# Shaping a nanobody against a CopC domain protein

Our target is a CopC domain-containing protein from Telmatospirillum, possibly a single domain of it.

Target sequence: MSIPRLPGFWLAIATAVLCLSWSSRAAMAKDRLDLRSSDPAAEAVVETSPSEVVLTFSAPVEPAYSFIAVLDGNGRRIDVGHMERDKTRAAVVHVPLFAKAQGPCLVNWRMVGREGQSANGSFSFVVAR

Starting nanobody: QVQLVESGGGVVQAGGSLRLSCAASGSTSNIYAMAWYRQAPGNVRRLVAAILVESGETNYEDSVRGRFTISRDNAENTVSLQMNSLKPEDTAIYYCNVGLDLDIRRGLAASWGQGTQVTVSS

Here is the predicted structure of the unmutated complex.
């Protein structure tokens, strides 16, 4: 049994205990549904209008009970009113865009997770042109 | 409160053509987009083609671009999908649906219709 003689051994044990405590609290609550990332990223400036917006959530989602709208700088909807679940990643949705965007774009979302949790939010990105 | 009725499916040989039609009725005043989707066995339903009501702008999934054409009838809330150069991998149930211009709190899509089967034999 090799026990490190450095203080790092005890720090590692304390860190593991804190991580376990954090994980246990998260496990006792339903998995929170948060937007983890997007493409375009929030506040991004992109050179050309994207063909889709991709949203990645912290938990699996149910598109059938969820809503996303993408608005261009003139307040027009540029999405098609539906989202597509990623083929292999249950927490990822693809939102196809139809019209070319110009200037600031707003993404509004309300998402329902598979465990029945819900969340909403918004973010923006800019198409520079 | 939008009813969708798909038609025009059938069995066709590879290289053949079909034209699908979809009629939307009921509370149609908030439709801003009309679209075709397909669902192959064991897969999720995917967007194939869509058309924006106001601008007439269209978009297509890459695998059908140049082979499929979506069009909208000005006189009615109908949308058609002309499918040319059909391949066995186009075999699926085809559904139409609409995008509704509703606020985020009401964020409801129209209910799906029964769809229409397209089978492409090799």
């Amino acid at each position: 049994m090799s026990i490190p003689r450095l203080p790092g051994f005890w720090l590692a044990i304390a860190t593991a205990v804190l991580c376990l405590s954090w994980s246990s609290r998260a496990a006792m609550a339903k998995d929170r549904l948060d937007l983890r990332s997007s493409d375009p990223a929030a506040e991004a400036v992109v050179e050309t209008s994207p063909s889709e917006v991709v949203l990645t959530f912290s938990a699996p989602v149910e598109p059938a009970y969820s809503f996303i709208a993408v608005l261009d700088g003139n307040g027009r909807r540029i999405d098609v009113g539906h989202m597509e679940r990623d083929k292999t990643r249950a927490a990822v949705v693809h939102v196809p865009l139809f019209a070319k965007a110009q200037g600031p774009c707003l993404v509004n979302w309300r998402m329902v997770g598979r465990e029945g949790q819900s969340a909403n939010g918004s973010f923006s990105f800019v198409v520079a042109r | 409160q939008v009813q969708l009725v798909e038609s025009g499916g059938g069995v066709v040989q590879a290289g053949g053509s079909l034209r699908l039609s979809c009629a939307a009725s009921g509370s149609t005043s908030n439709i801003y987009a009309m679209a075709w989707y397909r669902q192959a066995p064991g897969n999720v339903r995917r967007l194939v083609a869509a058309i924006l009501v106001e601008s007439g702008e269209t978009n297509y999934e890459d695998s059908v671009r140049g082979r499929f054409t979506i069009s909208r009838d000005n006189a009615e809330n109908t949308v058609s999908l002309q499918m040319n150069s059909l391949k066995p991998e186009d075999t699926a149930i085809y559904y139409c649906n609409v995008g509704l211009d509703l606020d985020i709190r009401r964020g409801l899509a129209a209910s799906w219709g029964q769809g229409t089967q397209v089978t492409v034999s090799s």

The site is mostly loops, where the target offers hydrophobic Val80 and Phe98 alongside positively charged Arg76, Arg77 and Lys100. Numbering is sequential along each chain, with no antibody scheme. Every structure and outcome here is computed, and none comes from an experiment.

## 1. Positions 59 and 100

We begin by changing the binder's asparagine 59 to proline and leucine 100 to isoleucine. Asn59, in CDR2, rests against target Phe98; Leu100, in CDR3, grazes target Arg77.

Predicted affinity falls steeply, so we keep the starting design. No reliable pose emerges, though proline may distort the backbone.

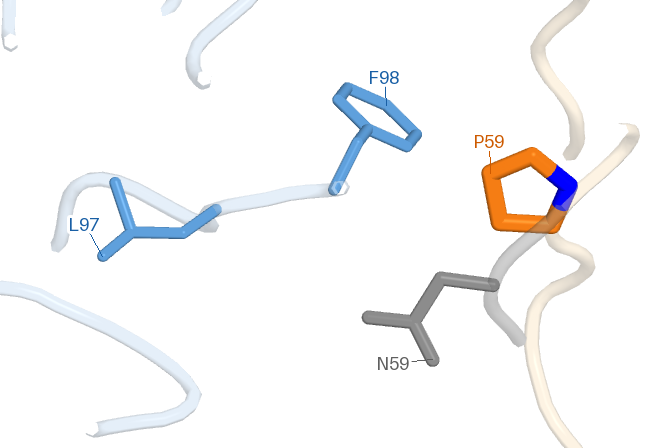
Asparagine 59 to proline near target Leu97 and Phe98, with the old side chain gray, the new orange and target residues blue. Each close-up shows one of several predicted models, with close polar atoms joined by dashes; a bond that most other predictions lack is treated as absent in the text.

## 2. Positions 33 and 102

Next come alanine 33 to serine, in CDR1, and leucine 102 to tryptophan, in CDR3. Ala33 has no steady partner, and Leu102 brushes target Phe67.

The pair is expected to enhance affinity and joins the running best. Ser33 hydrogen-bonds to the target's Val80 backbone, while Trp102 spreads across target Phe67 to Ala69 and Asn108 to Arg110. Either could help, apparently outweighing the loss of binder Tyr32's hydrogen bonds.

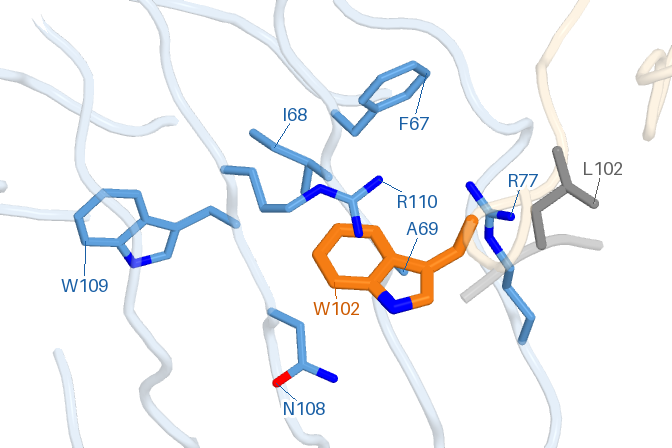
Leucine 102 to tryptophan, with target Phe67, Trp109 and Arg110.

## 3. Positions 59 and 100

Now consider asparagine 59 to glutamine and leucine 100 to tyrosine. Asn59 hydrogen-bonds to the target's Phe98 backbone, and Leu100's backbone bonds to target Arg77 and Gly81.

We see a large drop in predicted affinity and keep neither. The binder's placement becomes uncertain; perhaps the longer side chains disturb those bonds.

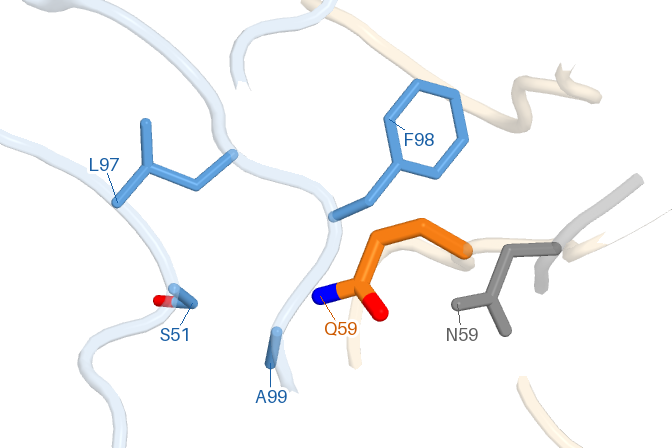
Asparagine 59 to glutamine, beside target Ser51, Leu97 and Phe98.

## 4. Positions 52 and 102

This step takes leucine 52 to glutamate, in CDR2, and tryptophan 102 to aspartate. Leu52 lies against target Phe98, while Trp102 covers the patch around target Phe67.

Predicted affinity rises, and both carry forward. The pose shifts: Glu52 still touches Phe98 and adds a salt bridge to target Arg76, Asp102 skims target Arg77, and binder Tyr32 regains hydrogen bonds. Acids plausibly suit this basic surface, and the tryptophan's broad contact proves dispensable.

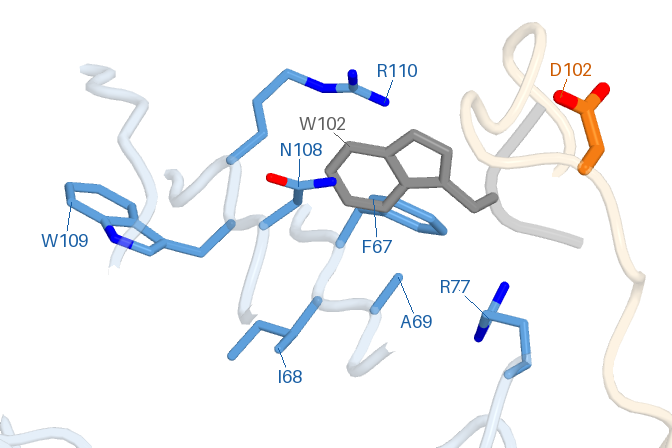
Tryptophan 102 to aspartate, with target Phe67, Arg77 and Arg110.

## 5. Positions 32 and 59

What about tyrosine 32 to glutamine with asparagine 59 to leucine? Tyr32, in CDR1, leans on target Arg77 and hydrogen-bonds to it, Asp79 and Gly81. Asn59 touches target Val80 and bonds to the Leu97 backbone.

Together they are expected to reduce affinity greatly, and we discard them. Gln32 hardly reaches Arg77 and Asp79; Leu59 meets target Phe98, but its side chain cannot hydrogen-bond. Either loss could matter.

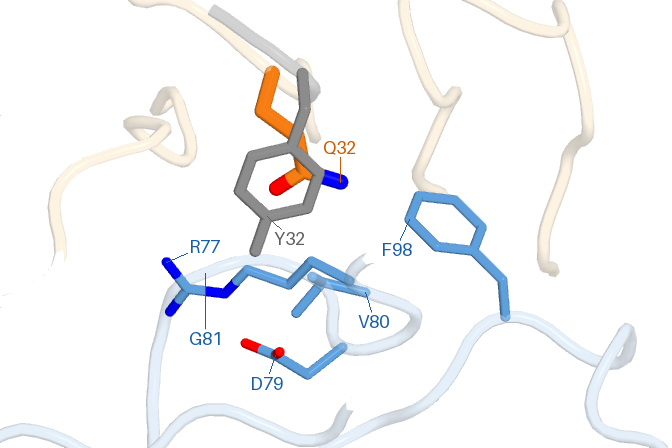
Tyrosine 32 to glutamine, near target Arg77, Asp79 and Gly81.

## 6. Positions 33, 54 and 57

Here we change serine 33 to phenylalanine and, in CDR2, glutamate 54 to tryptophan and glutamate 57 to leucine. On the target, Ser33 contacts Val80 and Phe98, Glu54 grazes Arg76, and Glu57 lies against Phe98 and Lys100.

Predicted affinity plunges, and the running best stands. Lacking a dependable pose, we can only suspect crowding at 33 or lost negative charge.

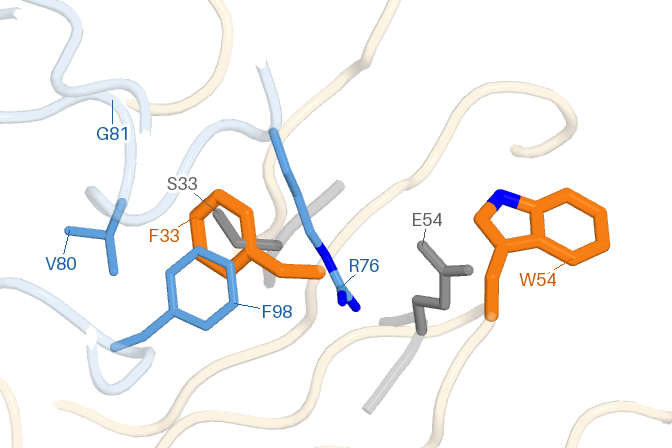
Serine 33 to phenylalanine and glutamate 54 to tryptophan, with target Arg76, Val80 and Phe98.

## 7. Positions 32 and 105

Take tyrosine 32 to phenylalanine and arginine 105 to proline. Tyr32 bonds to target Arg77, Asp79 and Gly81; Arg105, in CDR3, has no lasting contact.

Predicted affinity is essentially unchanged, so neither is adopted. Phe32 sits against target Arg77, Val80 and Gly81, and Pro105 meets target Arg110. The ring may matter more than its hydroxyl, unless the proline masks a loss.

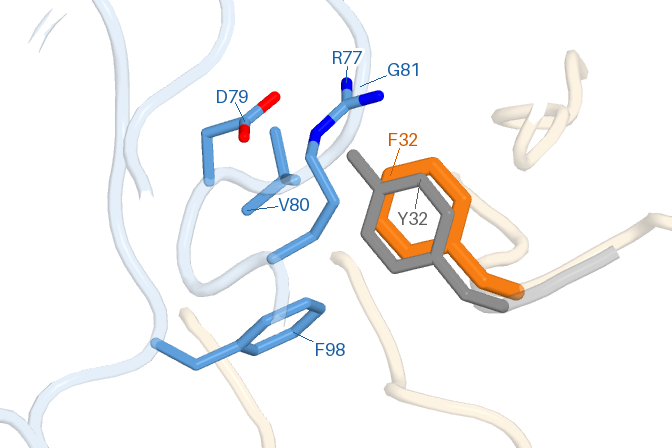
Tyrosine 32 to phenylalanine, beside target Arg77, Val80 and Gly81.

## 8. Positions 50 and 101

We turn to alanine 50 to isoleucine and aspartate 101 to tyrosine. Ala50, in CDR2, nestles against target Val80 and Phe98; Asp101, in CDR3, brushes target Arg77.

Expected affinity falls sharply, and both are dropped. No convincing pose remains. Isoleucine may overfill a tight space, though removing an acid near arginine could also hurt.

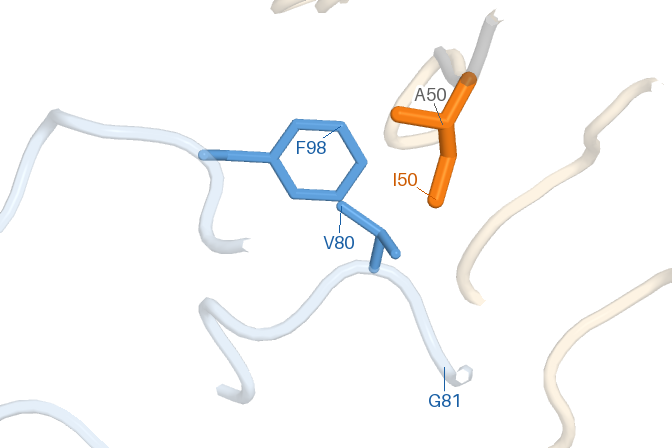
Alanine 50 to isoleucine, overlaid on the earlier pose near target Val80 and Phe98.

## 9. Positions 33 and 105

Now we pair serine 33 to proline with arginine 105 to serine. Ser33 bonds to the target's Val80 backbone, whereas Arg105 holds nothing steadily.

The predicted loss of affinity is large, leaving the running best in place. The complex cannot be placed reliably, but proline's rigidity and missing hydroxyl make it a plausible cause.

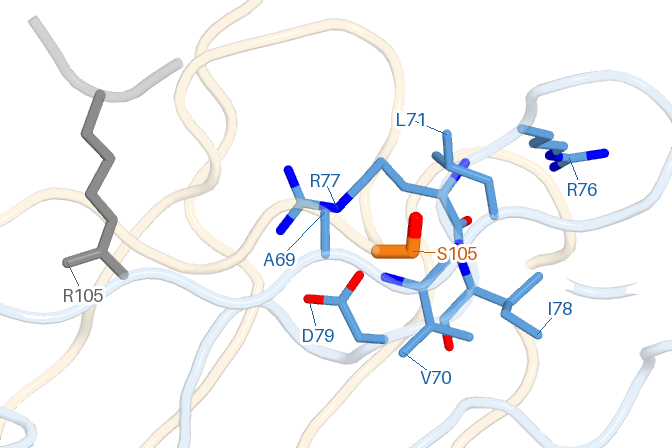
Arginine 105 to serine, overlaid on the earlier pose near target Ala69, Leu71 and Arg77.

## 10. Positions 50 and 105

Next are alanine 50 to phenylalanine and arginine 105 to tyrosine. Ala50 touches target Val80 and Phe98; Arg105 still lacks a regular partner.

This is expected to reduce affinity severely, and we keep neither. There is no trustworthy pose to inspect, but both enlargements of Ala50 accompany large losses, suggesting little spare room.

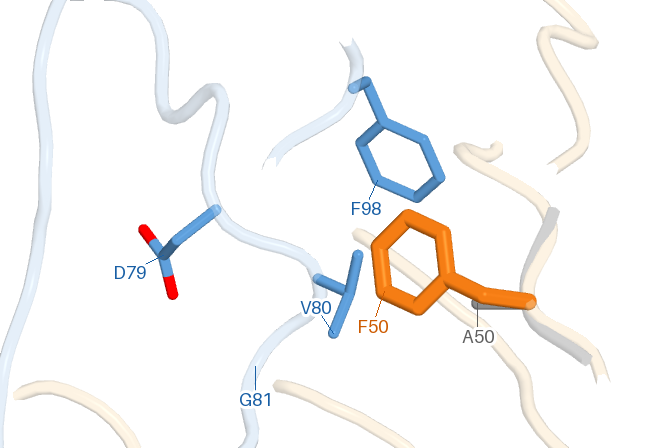
Alanine 50 to phenylalanine, overlaid on the earlier pose near target Val80 and Phe98.

## 11. Positions 33 and 104

Suppose we change serine 33 to valine and isoleucine 104 to threonine. Ser33 bonds to target Val80, and Ile104, in CDR3, skims target Phe67.

Predicted affinity falls, so the running best holds. Val33 contacts target Val80 and Phe98 without the hydrogen bond, a possible explanation. Thr104 only grazes target Arg110.

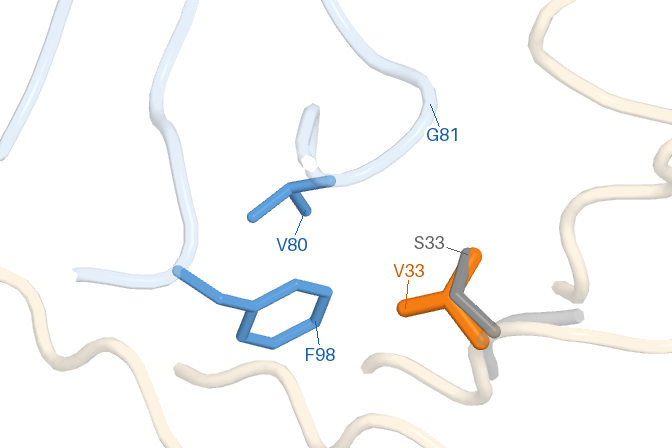
Serine 33 to valine, with target Val80, Gly81 and Phe98.

## 12. Positions 32 and 33

This step combines tyrosine 32 to phenylalanine with serine 33 to threonine. Both existing residues hydrogen-bond to the target's backbone between Asp79 and Gly81.

Affinity is predicted to fall steeply, and we set both aside. The new side chains still contact the target, but those bonds disappear. Since Phe32 is tolerated in step 7, threonine's extra methyl or the combined loss of bonds may be responsible.

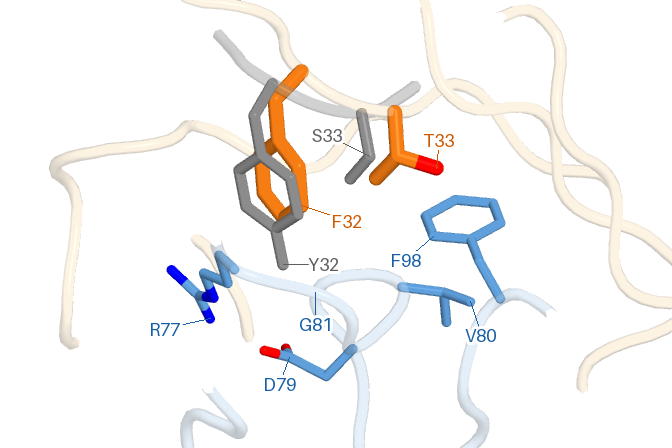
Tyrosine 32 to phenylalanine and serine 33 to threonine, near target Arg77, Val80 and Phe98.

## 13. Positions 99 and 100

Within CDR3, we try glycine 99 to alanine and leucine 100 to serine. Gly99 lightly touches target Gly81, and Leu100 brushes target Arg77.

Predicted affinity rises greatly, giving a new running best. The contacts don't explain it: Ala99 merely grazes target Val80 and Gly81, and Ser100 has no steady partner. An effect on loop shape is one possibility.

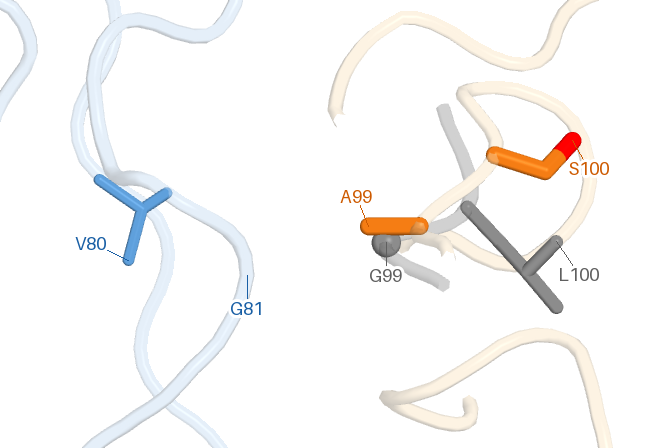
Glycine 99 to alanine and leucine 100 to serine, beside target Val80 and Gly81.

## 14. Positions 105 and 108

Also in CDR3 come arginine 105 to aspartate and leucine 108 to phenylalanine. Arg105 now skims target Phe67 and Arg110, and Leu108 just reaches target Gly81.

Expected affinity stays about level, and neither substitution is retained. Neither new residue engages the target consistently, suggesting that these positions contribute little.

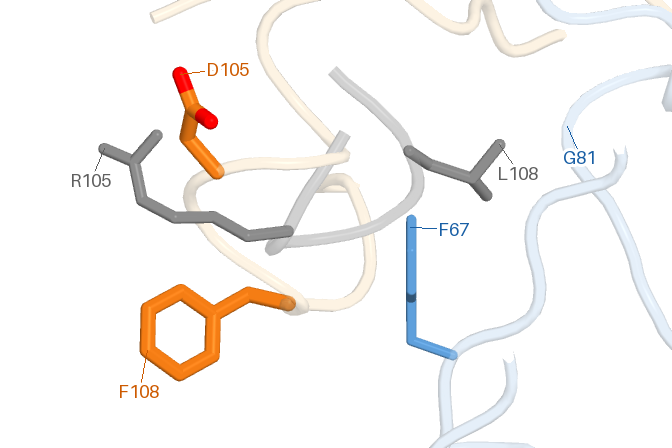
Arginine 105 to aspartate and leucine 108 to phenylalanine, with target Phe67 and Gly81.

## 15. Positions 55, 104 and 105

Consider serine 55 to aspartate, in CDR2, with isoleucine 104 to valine and arginine 105 to threonine. On the target, Ser55 grazes Lys100, Ile104 rests against Ala69 and Arg77, and Arg105 brushes Phe67 and Arg110.

The trio is expected to enhance affinity, and we keep it. Asp55 forms salt bridges with target Arg76 and Lys100, while Val104 and Thr105 make no steady contact. Binder Asp101 gains a bridge to target Arg77, although binder Arg106 brings a like charge nearby. Better charge pairing overall is a likely reason.

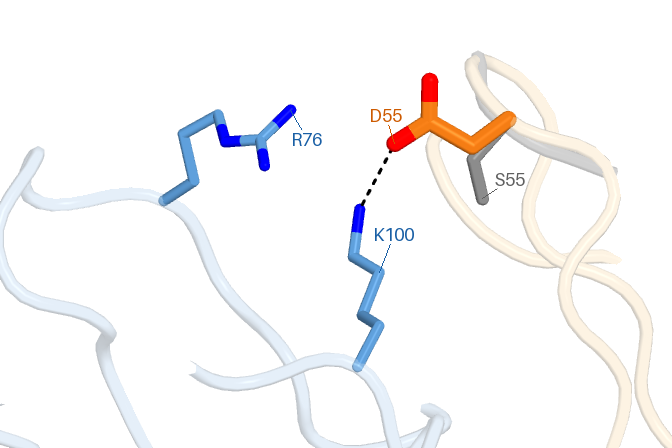
Serine 55 to aspartate, with target Arg76 and Lys100.

## What this target wants

The best design comes from step 15, with predicted affinity far above the start and a confidently modelled interface. It carries Ser33, Glu52, Asp55, Ala99, Ser100, Asp102, Val104 and Thr105.

Final sequence: QVQLVESGGGVVQAGGSLRLSCAASGSTSNIYSMAWYRQAPGNVRRLVAAIEVEDGETNYEDSVRGRFTISRDNAENTVSLQMNSLKPEDTAIYYCNVASDDDVTRGLAASWGQGTQVTVSS

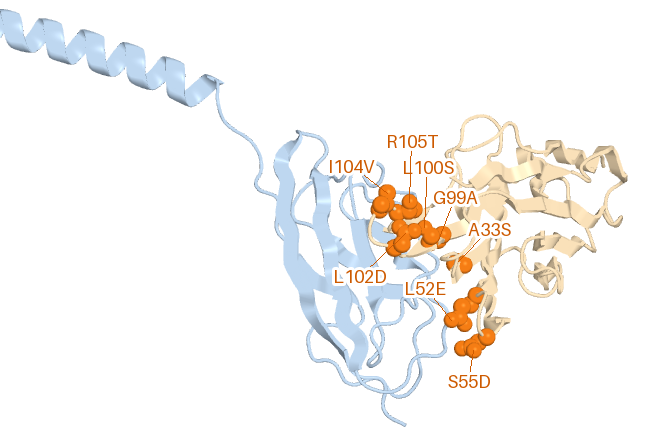
The final complex, target pale blue and binder pale orange, with side chains that differ from the start as orange spheres.

The predictions favor an aromatic ring at binder position 32 against target Arg77, a small hydrogen-bonding serine at 33, and a compact alanine at 50 beside target Val80 and Phe98. They also favor keeping Asn59, which bonds to the target's backbone.

Around this core they favor acids: binder Glu52, Glu54, Asp55 and Glu57 facing the target's Arg76 and Lys100 patch, and Asp101 facing target Arg77. The framework adds a salt bridge from Arg46 to target Glu84. Ala99 and Ser100 are favored as a pair, despite scant contact.

What they argue against is bulk at 33 or 50, proline or branching at 33, and replacing Asn59 or the ring at 32. Because substitutions always come in groups here, each single-position preference remains an inference.